Designing a nanobody against a bacterial transcriptional regulator

The site on this bacterial transcriptional regulator posed a problem of mixed chemistry. Its short helices and loops presented tyrosine rings among acidic and basic side chains, so a binder had to cover greasy surface without stranding polar groups away from water.

Target sequence: MGFVSKEKFAVEVGKRIKKYREEAGMSQEELAHKCEMYRTYIGHLENGRYSPSAYILMKIAKSLKTPIQNLYP

Starting nanobody sequence: QVQLVESGGGLVQPGGSLRLSCAASGSISSFNAVGWYRQAPGEQRESVASMDSDGSTDYADSVKGRFTISRDNAKNTVALQMNSLKPEDTAVYYCHAERYTSSDYSAYWGQGTQVTVSS

Predicted starting complex, target first:
């Protein structure tokens, strides 16, 4: 069984970030503020343009109040 | 190494104006976003204003219409023009920048400059 590509991984992580952000009723700007990031970076992550580090995912998961495993495919 | 240095803070009366400036040791155009956060005593640090590499800006609702962020690539600075200042704007203001690639993310912070709005 092979590994998914980094590009497919980034897309799936981004979809999960968006899903849980919308379920929490947060705008991209609100999530970015809680993470001490700018909205544009959150948008790029959600669109699968970047693979966040484990640390970045931890900050996002904490800000969304969701277990970090929900953000991993 | 990236260093960000703020200047322009001070004491001002309500309704007054201040202009903060942030000088970067590296090229400011290399950042994906630059901007300002502030932190009042006993509070969490909050975003105030930001500008991305294509010039799009974002402002906190509490400062819209009163604060303007600008960038001068020739001088390698980012500035925050603060007009109609209120006591609730009293805080330490931090220059903040982001740089990211497909696999790496870095954030940079200045040391902060105090803004005090008091009669």
């Amino acid at each position: 069984m092979g590994f998914v590509s980094k590009e497919k991984f980034a897309v799936e992580v981004g979809k999960r970030i968006k899903k849980y952000r919308e379920e929490a009723g947060m705008s991209q700007e609100e999530l970015a503020h809680k993470c001490e990031m700018y909205r544009t970076y959150i948008g790029h992550l959600e669109n699968g343009r970047y693979s966040p580090s484990a640390y970045i995912l931890m900050k996002i998961a904490k800000s969304l109040k969701t277990p970090i495993q929900n953000l991993y495919p | 190494q990236v260093q960000l240095v703020e200047s322009g803070g001070g004491l001002v009366q309500p309704g007054g104006s201040l202009r903060l400036s942030c000088a970067a040791s590296g090229s400011i155009s290399s950042f994906n976003a630059v901007g300002w956060y502030r932190q009042a005593p006993g509070e969490q640090r909050e975003s105030v204003a930001s500008m991305d590499s294509d010039g799009s800006t974002d402002y906190a609702d509490s400062v819209k219409g009163r604060f303007t962020i600008s960038r001068d690539n020739a001088k390698n600075t980012v500035a925050l023009q603060m007009n109609s200042l209120k006591p609730e704007d009293t805080a330490v203001y931090y220059c903040h920048a982001e740089r990211y690639t497909s696999s790496d993310y870095s954030a940079y912070w200045g040391q902060g400059t105090q803004v005090t709005v008091s009669s």

All structures and effects on binding described here came from prediction, and none from a laboratory test. Residues are numbered sequentially along each chain, without an antibody numbering scheme. A script chose the swaps, applying them each time to the best design so far.

The starting nanobody had no reliable modelled placement on the target, so its residues had no assignable contacts. The first design combined Asp52Gly and Tyr59Pro in CDR2 with Glu98Leu and Tyr100Leu in CDR3. Following these swaps, the complex was predicted to be less stable than with the starting nanobody, which was kept. The placement remained uncertain, and no contacts could explain the decline.

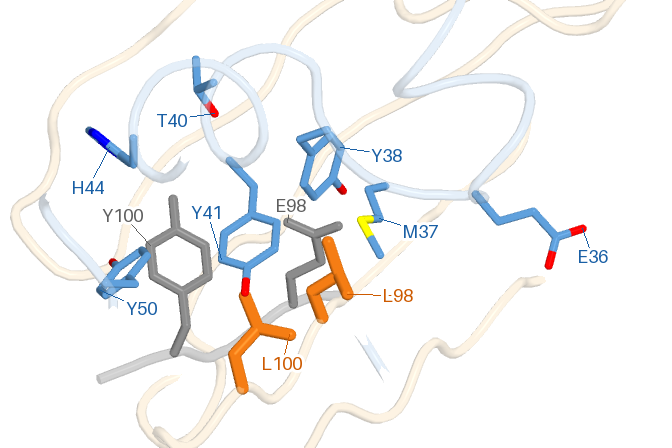
The binder's Tyr100Leu and Glu98Leu near the target's Tyr38, Tyr41 and Tyr50, with old side chains in gray, new ones in orange and target residues in blue. Only one of the repeated predictions is pictured each time, with dashes for its possible hydrogen bonds; the discussion ignores those that don't recur across predictions.

The next design made the swap Ser102Phe in CDR3, where the serine had no known partner. Carrying it, the modelled complex appeared more stable, and this became the best design so far. The nanobody now had a defined position, with its new ring against the target's Lys6, Glu7, Ala10, Arg49, Tyr50 and Ser51, and a backbone-to-backbone hydrogen bond to that Ser51. Long charged side chains have greasy stems, and together with the alanine and tyrosine these probably gave the ring a surface to anchor on.

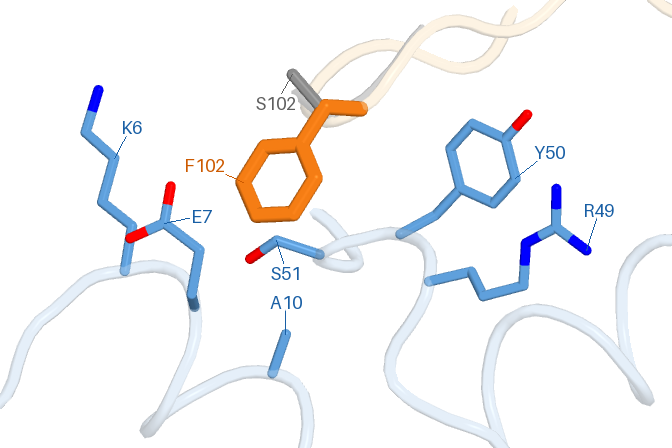
The binder's Ser102Phe with the target's Lys6, Glu7, Ala10, Arg49, Tyr50 and Ser51.

In CDR1, Val34Phe enlarged a residue that only grazed the target's Tyr38. The swap appeared inconsequential for predicted binding and was not kept. The ring made no more contact than the valine had, which may explain the lack of gain, and the binder's Glu98 lost a hydrogen bond to the backbone of the target's Tyr38.

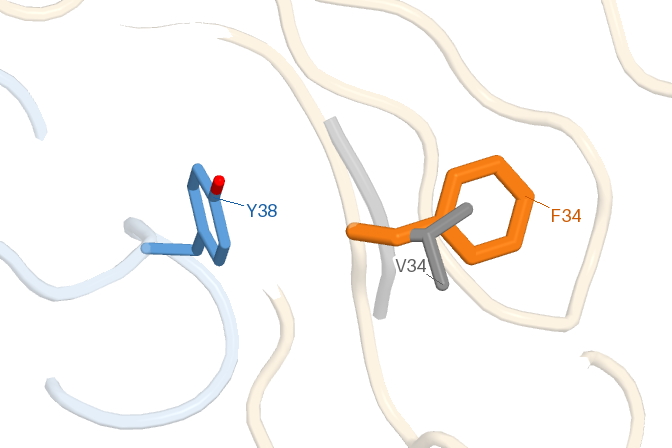
The binder's Val34Phe beside the target's Tyr38.

Tyr100Trp replaced a CDR3 ring that rested on the target's Tyr41, His44 and Tyr50. For this variant, the computed strength of binding stayed about level, and tyrosine was retained. Tryptophan kept those partners and reached the target's Thr40, while the binder's His96 lost a hydrogen bond to the target's Tyr38. Either ring seemed to suit this aromatic patch.

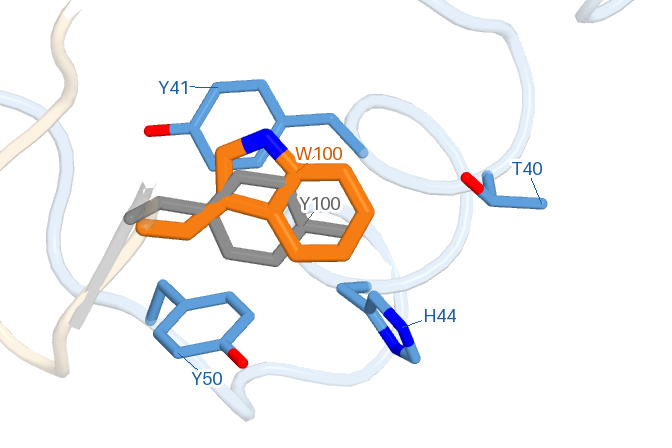
The binder's Tyr100Trp with the target's Thr40, Tyr41, His44 and Tyr50.

Tyr100Ser put a small polar side chain in place of the same ring. Here the predicted verdict on binding was strongly unfavorable, and the swap was dropped. The nanobody no longer held a dependable position. Serine presumably could not cover the target's rings as tyrosine or tryptophan did.

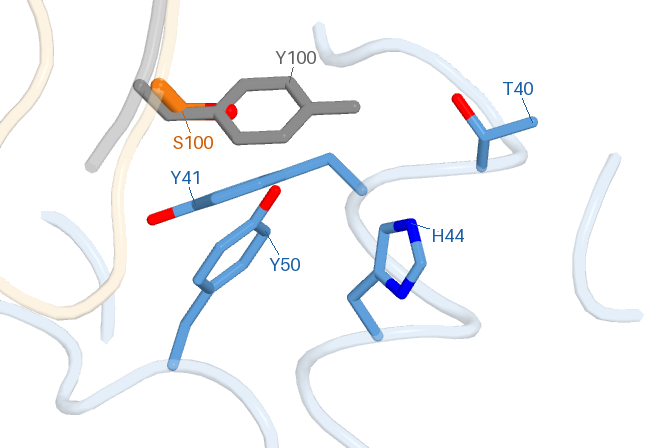
The binder's Tyr100Ser near the target's Thr40, Tyr41, His44 and Tyr50.

Asp52Thr changed a CDR2 residue in light contact with the target's Thr40. Following the swap, the modelled complex was about equally stable, so aspartate stayed. Threonine sat more closely against that Thr40, but the modest extra contact apparently counted for little.

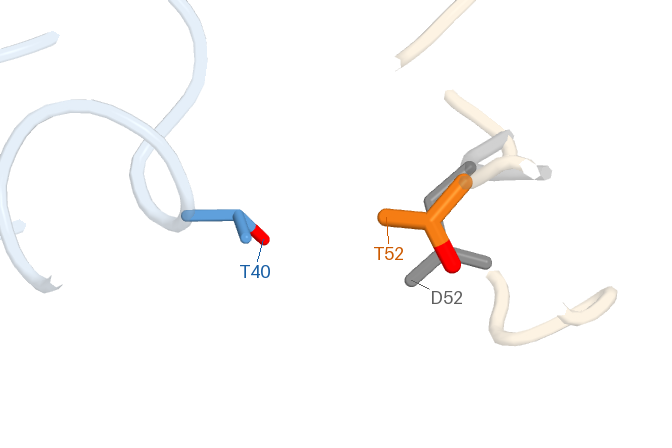
The binder's Asp52Thr beside the target's Thr40.

Another design combined Ala33Arg, Glu98Asn, Tyr100Gly and Phe102Thr. The binder's Ala33 had touched the target's Tyr38, and its Glu98 had lain against the target's Met37 and Tyr38, bonding to the latter's backbone. The two rings had covered their patches on either side of the target's Tyr50. Carrying these swaps, the modelled complex appeared far less stable than the best design so far, and they were discarded. No clear binding position survived. Losing both rings was a plausible cause, though the other swaps could have contributed.

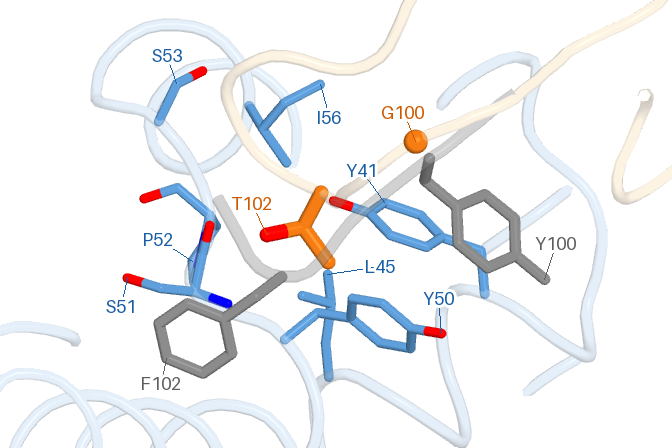
The binder's Phe102Thr and Tyr100Gly, laid onto the earlier design's pose, near the target's Tyr41, Tyr50, Ser51 and Ile56.

Ser50Trp introduced a bulky ring in CDR2 where serine touched the target's Tyr38. It appeared to make little difference to predicted binding and was set aside. Tryptophan met the same tyrosine and found no new partner, suggesting that bulk was tolerated here without being useful.

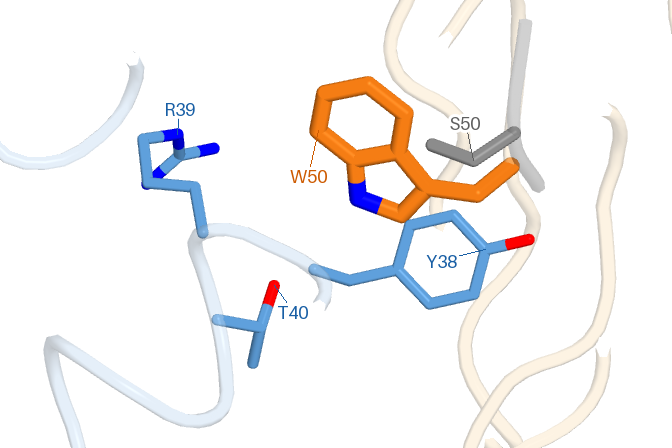
The binder's Ser50Trp near the target's Tyr38, Arg39 and Thr40.

Phe102Leu exchanged the ring lying between the target's first helix and its Arg49 to Ser51 loop for a branched aliphatic group. For this variant, the predicted strength of binding fell, and phenylalanine was kept. The nanobody's placement became uncertain. Greasiness alone was evidently insufficient, and the patch probably needed a broad, flat face.

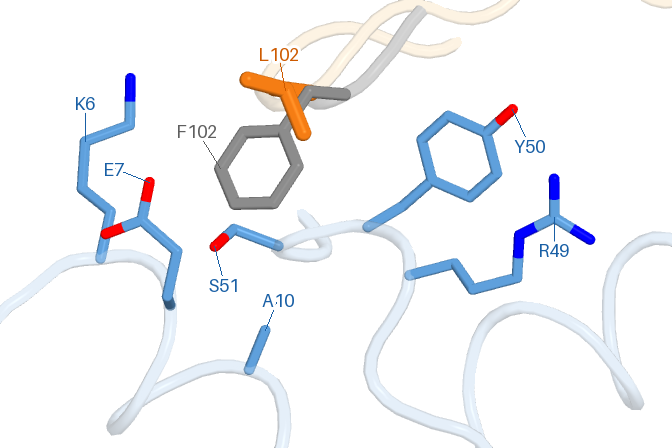
The binder's Phe102Leu near the target's Lys6, Glu7, Ala10, Arg49 and Tyr50.

Ser50Asp, Asp58Pro, Glu98Gln and Tyr100Trp came together in the following design. Beforehand, the binder's Ser50 touched the target's Tyr38, and its Asp58 sat near the like-charged target Glu29. Its Glu98 contacted the target's Met37 and Tyr38, and its Tyr100 the target's Tyr41, His44 and Tyr50. The computed verdict on this combination was favorable, making it the best design so far.

The binder's Asp50 now hydrogen bonded to the target's His33, and Pro58 rested on the target's Glu29. The binder's Gln98 bonded to the backbone of the target's Glu36, and Trp100 to the target's Tyr50. The unchanged binder Asp52 gained hydrogen bonds to the target's Thr40 side chain and the backbone of Arg39 and Thr40, while the framework's Tyr37 lost its hold on the target's Met37 and Tyr38. Relief of charge repulsion and the new bonds may both have helped, but no single swap could be credited, and Tyr100Trp alone had been neutral.

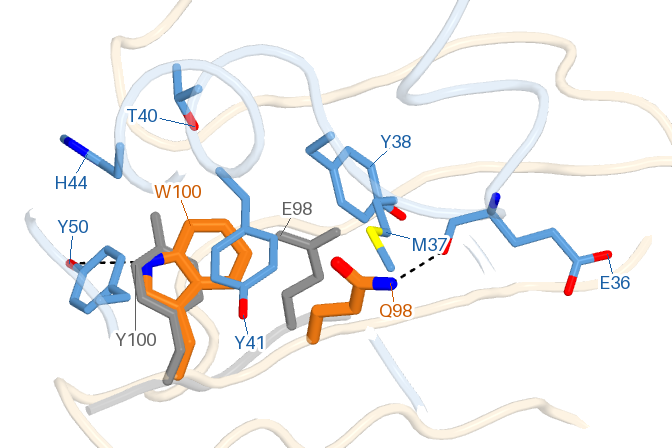
The binder's Tyr100Trp and Glu98Gln with the target's Glu36, Tyr38, Tyr41 and Tyr50.

Phe102Ala and Ser103Gly trimmed neighboring CDR3 residues, the ring beside the target's Arg49 and Tyr50 and a serine that brushed the target's Ser51. Following these swaps, the complex was predicted to be much less stable, and neither was kept. The model could no longer place the nanobody with confidence. Loss of the ring fitted the earlier leucine result, although glycine may also have loosened the loop.

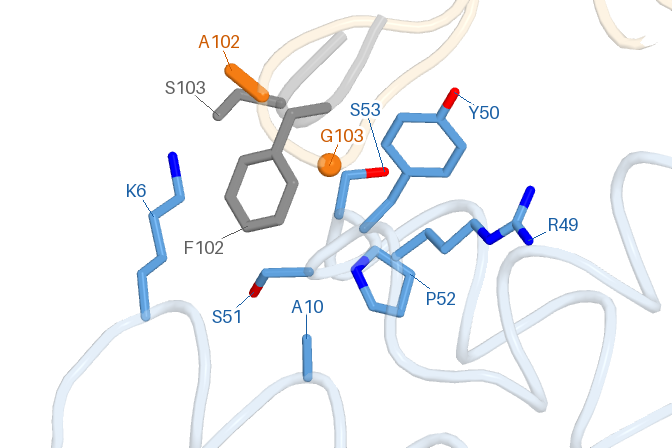
The binder's Phe102Ala and Ser103Gly near the target's Lys6, Ala10, Arg49, Tyr50 and Ser51.

Val34Phe was then tried on the updated binder, whose valine still only skimmed the target's Tyr38. Carrying it, the modelled complex appeared far less stable than the best design so far, so valine stayed. A swap that had been neutral now left no dependable placement. The contacts did not explain the difference, though the revised interface may have been less tolerant of a rigid ring there.

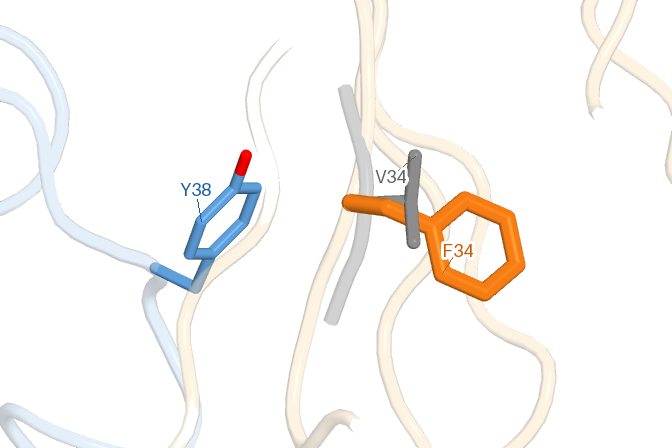
The binder's Val34Phe, laid onto the earlier design's pose, beside the target's Tyr38.

Ser53Arg and Pro58Arg altered CDR2, where the serine hydrogen bonded to the target's Thr40 and the proline lay on the target's Glu29. The pair appeared highly detrimental to predicted binding and was rejected. The binding position became unresolved. Although arginine at binder position 58 could in principle pair with the glutamate, one at 53 may have crowded the target's Thr40 or repelled its Arg39. The two effects could not be separated.

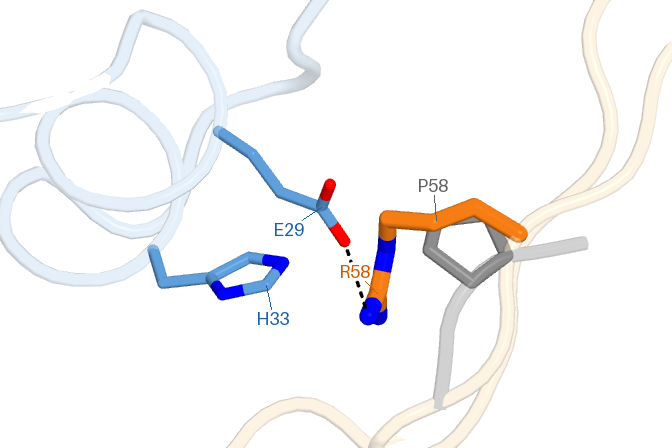
The binder's Pro58Arg near the target's Glu29 and His33.

Tyr105Phe removed the hydroxyl from a CDR3 ring lying against the target's Tyr41 and Ile56. For this variant, the predicted strength of binding grew, and it became the best design so far. Phenylalanine kept both partners, although the binder's Trp100 lost its hydrogen bond to the target's Tyr50. A hydroxyl is costly to bury without a partner, so the plain ring probably suited this greasy spot better.

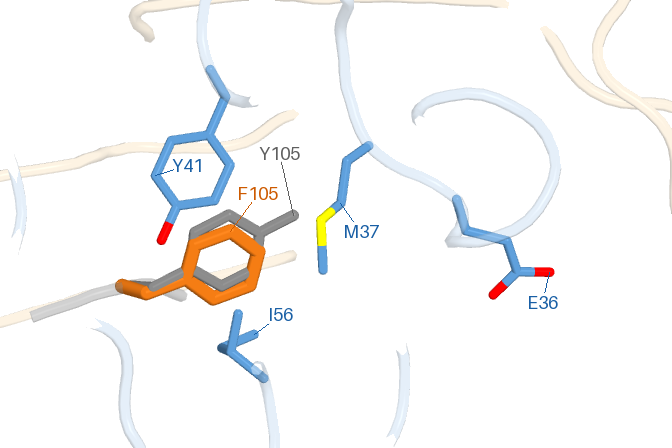
The binder's Tyr105Phe with the target's Met37, Tyr41 and Ile56.

A further design joined Ala33Tyr, Val34Pro, Asp50Ile and Phe102Leu. The first three original residues all met the target's Tyr38, the valine only faintly, and the aspartate also bonded to the target's His33. The phenylalanine occupied its patch by the target's Ala10 and Tyr50. The predicted verdict was strongly unfavorable, and the set was dropped. No trustworthy placement emerged. Phe102Leu had already hurt alone, and the lost hydrogen bond or a backbone strained by proline may have added to the damage.

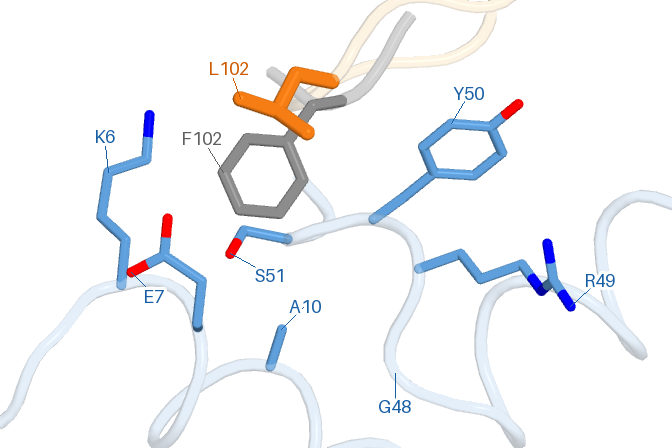
The binder's Phe102Leu near the target's Lys6, Glu7, Ala10, Arg49 and Tyr50.

Asp52Pro replaced the CDR2 aspartate that touched the target's Tyr38 and hydrogen bonded to its Arg39 and Thr40. Following the swap, the modelled complex was much less stable, so aspartate was retained. Proline still touched the target's Tyr38 and Thr40 and made a backbone bond to the latter, but the aspartate's other bonds vanished, and the binder's Asp50 packed less against the target's His33. The carboxylate had probably been capping exposed backbone NH groups at the start of a target helix. Threonine had been tolerated here, but before those bonds formed.

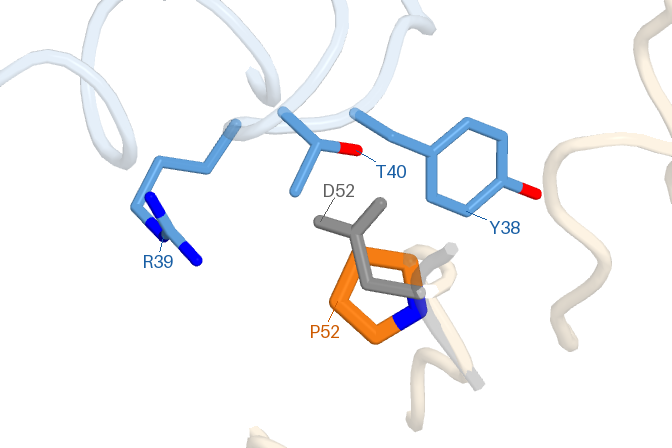
The binder's Asp52Pro with the target's Tyr38, Arg39 and Thr40.

Val34Met was paired with Ser106Tyr in CDR3. The valine was in marginal contact with the target's Tyr38, and the serine had no consistent target partner. Carrying both, the modelled complex appeared more stable than the best design so far, and they were adopted. Neither new side chain gained contact, and the binder's His96 lost a backbone hydrogen bond to the target's Tyr38. The contacts therefore did not explain the gain, which may have come from support of the nanobody's own loops.

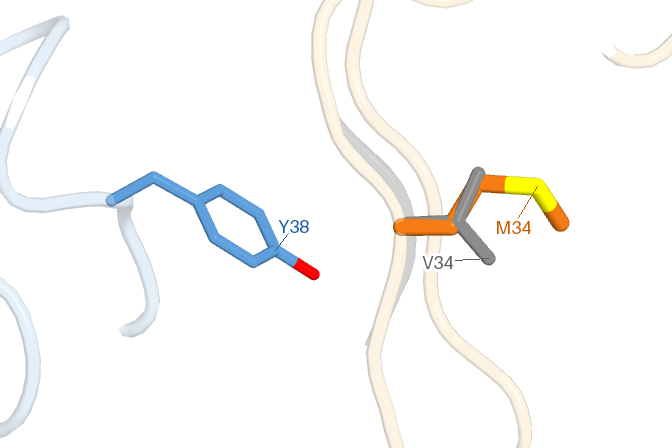
The binder's Val34Met beside the target's Tyr38.

That design was the best overall, with a confidently modelled interface and a predicted standing far above the start. It carried Val34Met, Ser50Asp, Asp58Pro, Glu98Gln, Tyr100Trp, Ser102Phe, Tyr105Phe and Ser106Tyr.

Final nanobody sequence: QVQLVESGGGLVQPGGSLRLSCAASGSISSFNAMGWYRQAPGEQRESVADMDSDGSTPYADSVKGRFTISRDNAKNTVALQMNSLKPEDTAVYYCHAQRWTFSDFYAYWGQGTQVTVSS

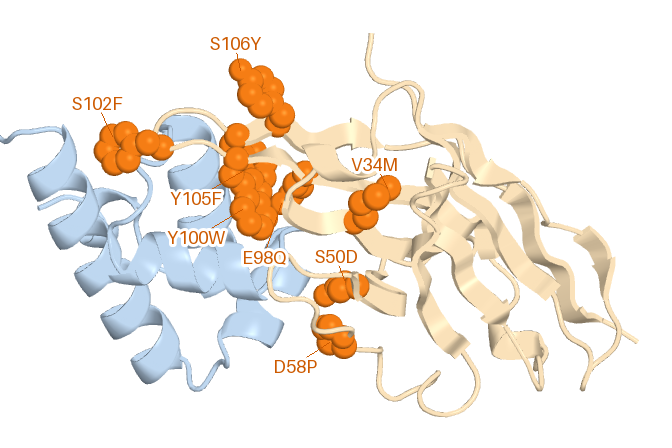
The whole final complex, with the target in pale blue, the binder in pale orange and side chains that differ from the start as orange spheres.

The predictions favored an aromatic CDR3 against this target. The clearest preferences were phenylalanine at binder position 102, between the target's first helix and its Arg49 to Ser51 loop, and tyrosine or tryptophan at 100, over the target's Tyr41, His44 and Tyr50. At binder position 105 they favored a ring without a hydroxyl, facing the target's Met37, Tyr41 and Ile56.

Around those rings they favored short polar side chains, above all the binder's Asp52 at the target's Arg39 and Thr40. The binder's Asp50 at the target's His33, Gln98 at the target's Glu36 backbone and uncharged Pro58 at the target's Glu29 were supported only as part of a group. The final model also had salt bridges from the binder's Arg45 and Asp54 to the target's Glu36 and Arg39, respectively, though neither was tested by a swap. The changes to avoid, on these predictions, were shrinking the binder's rings at 100 or 102, proline at 52, arginines at 53 and 58 together, and phenylalanine at 34 once the CDR2 hydrogen bonds were in place.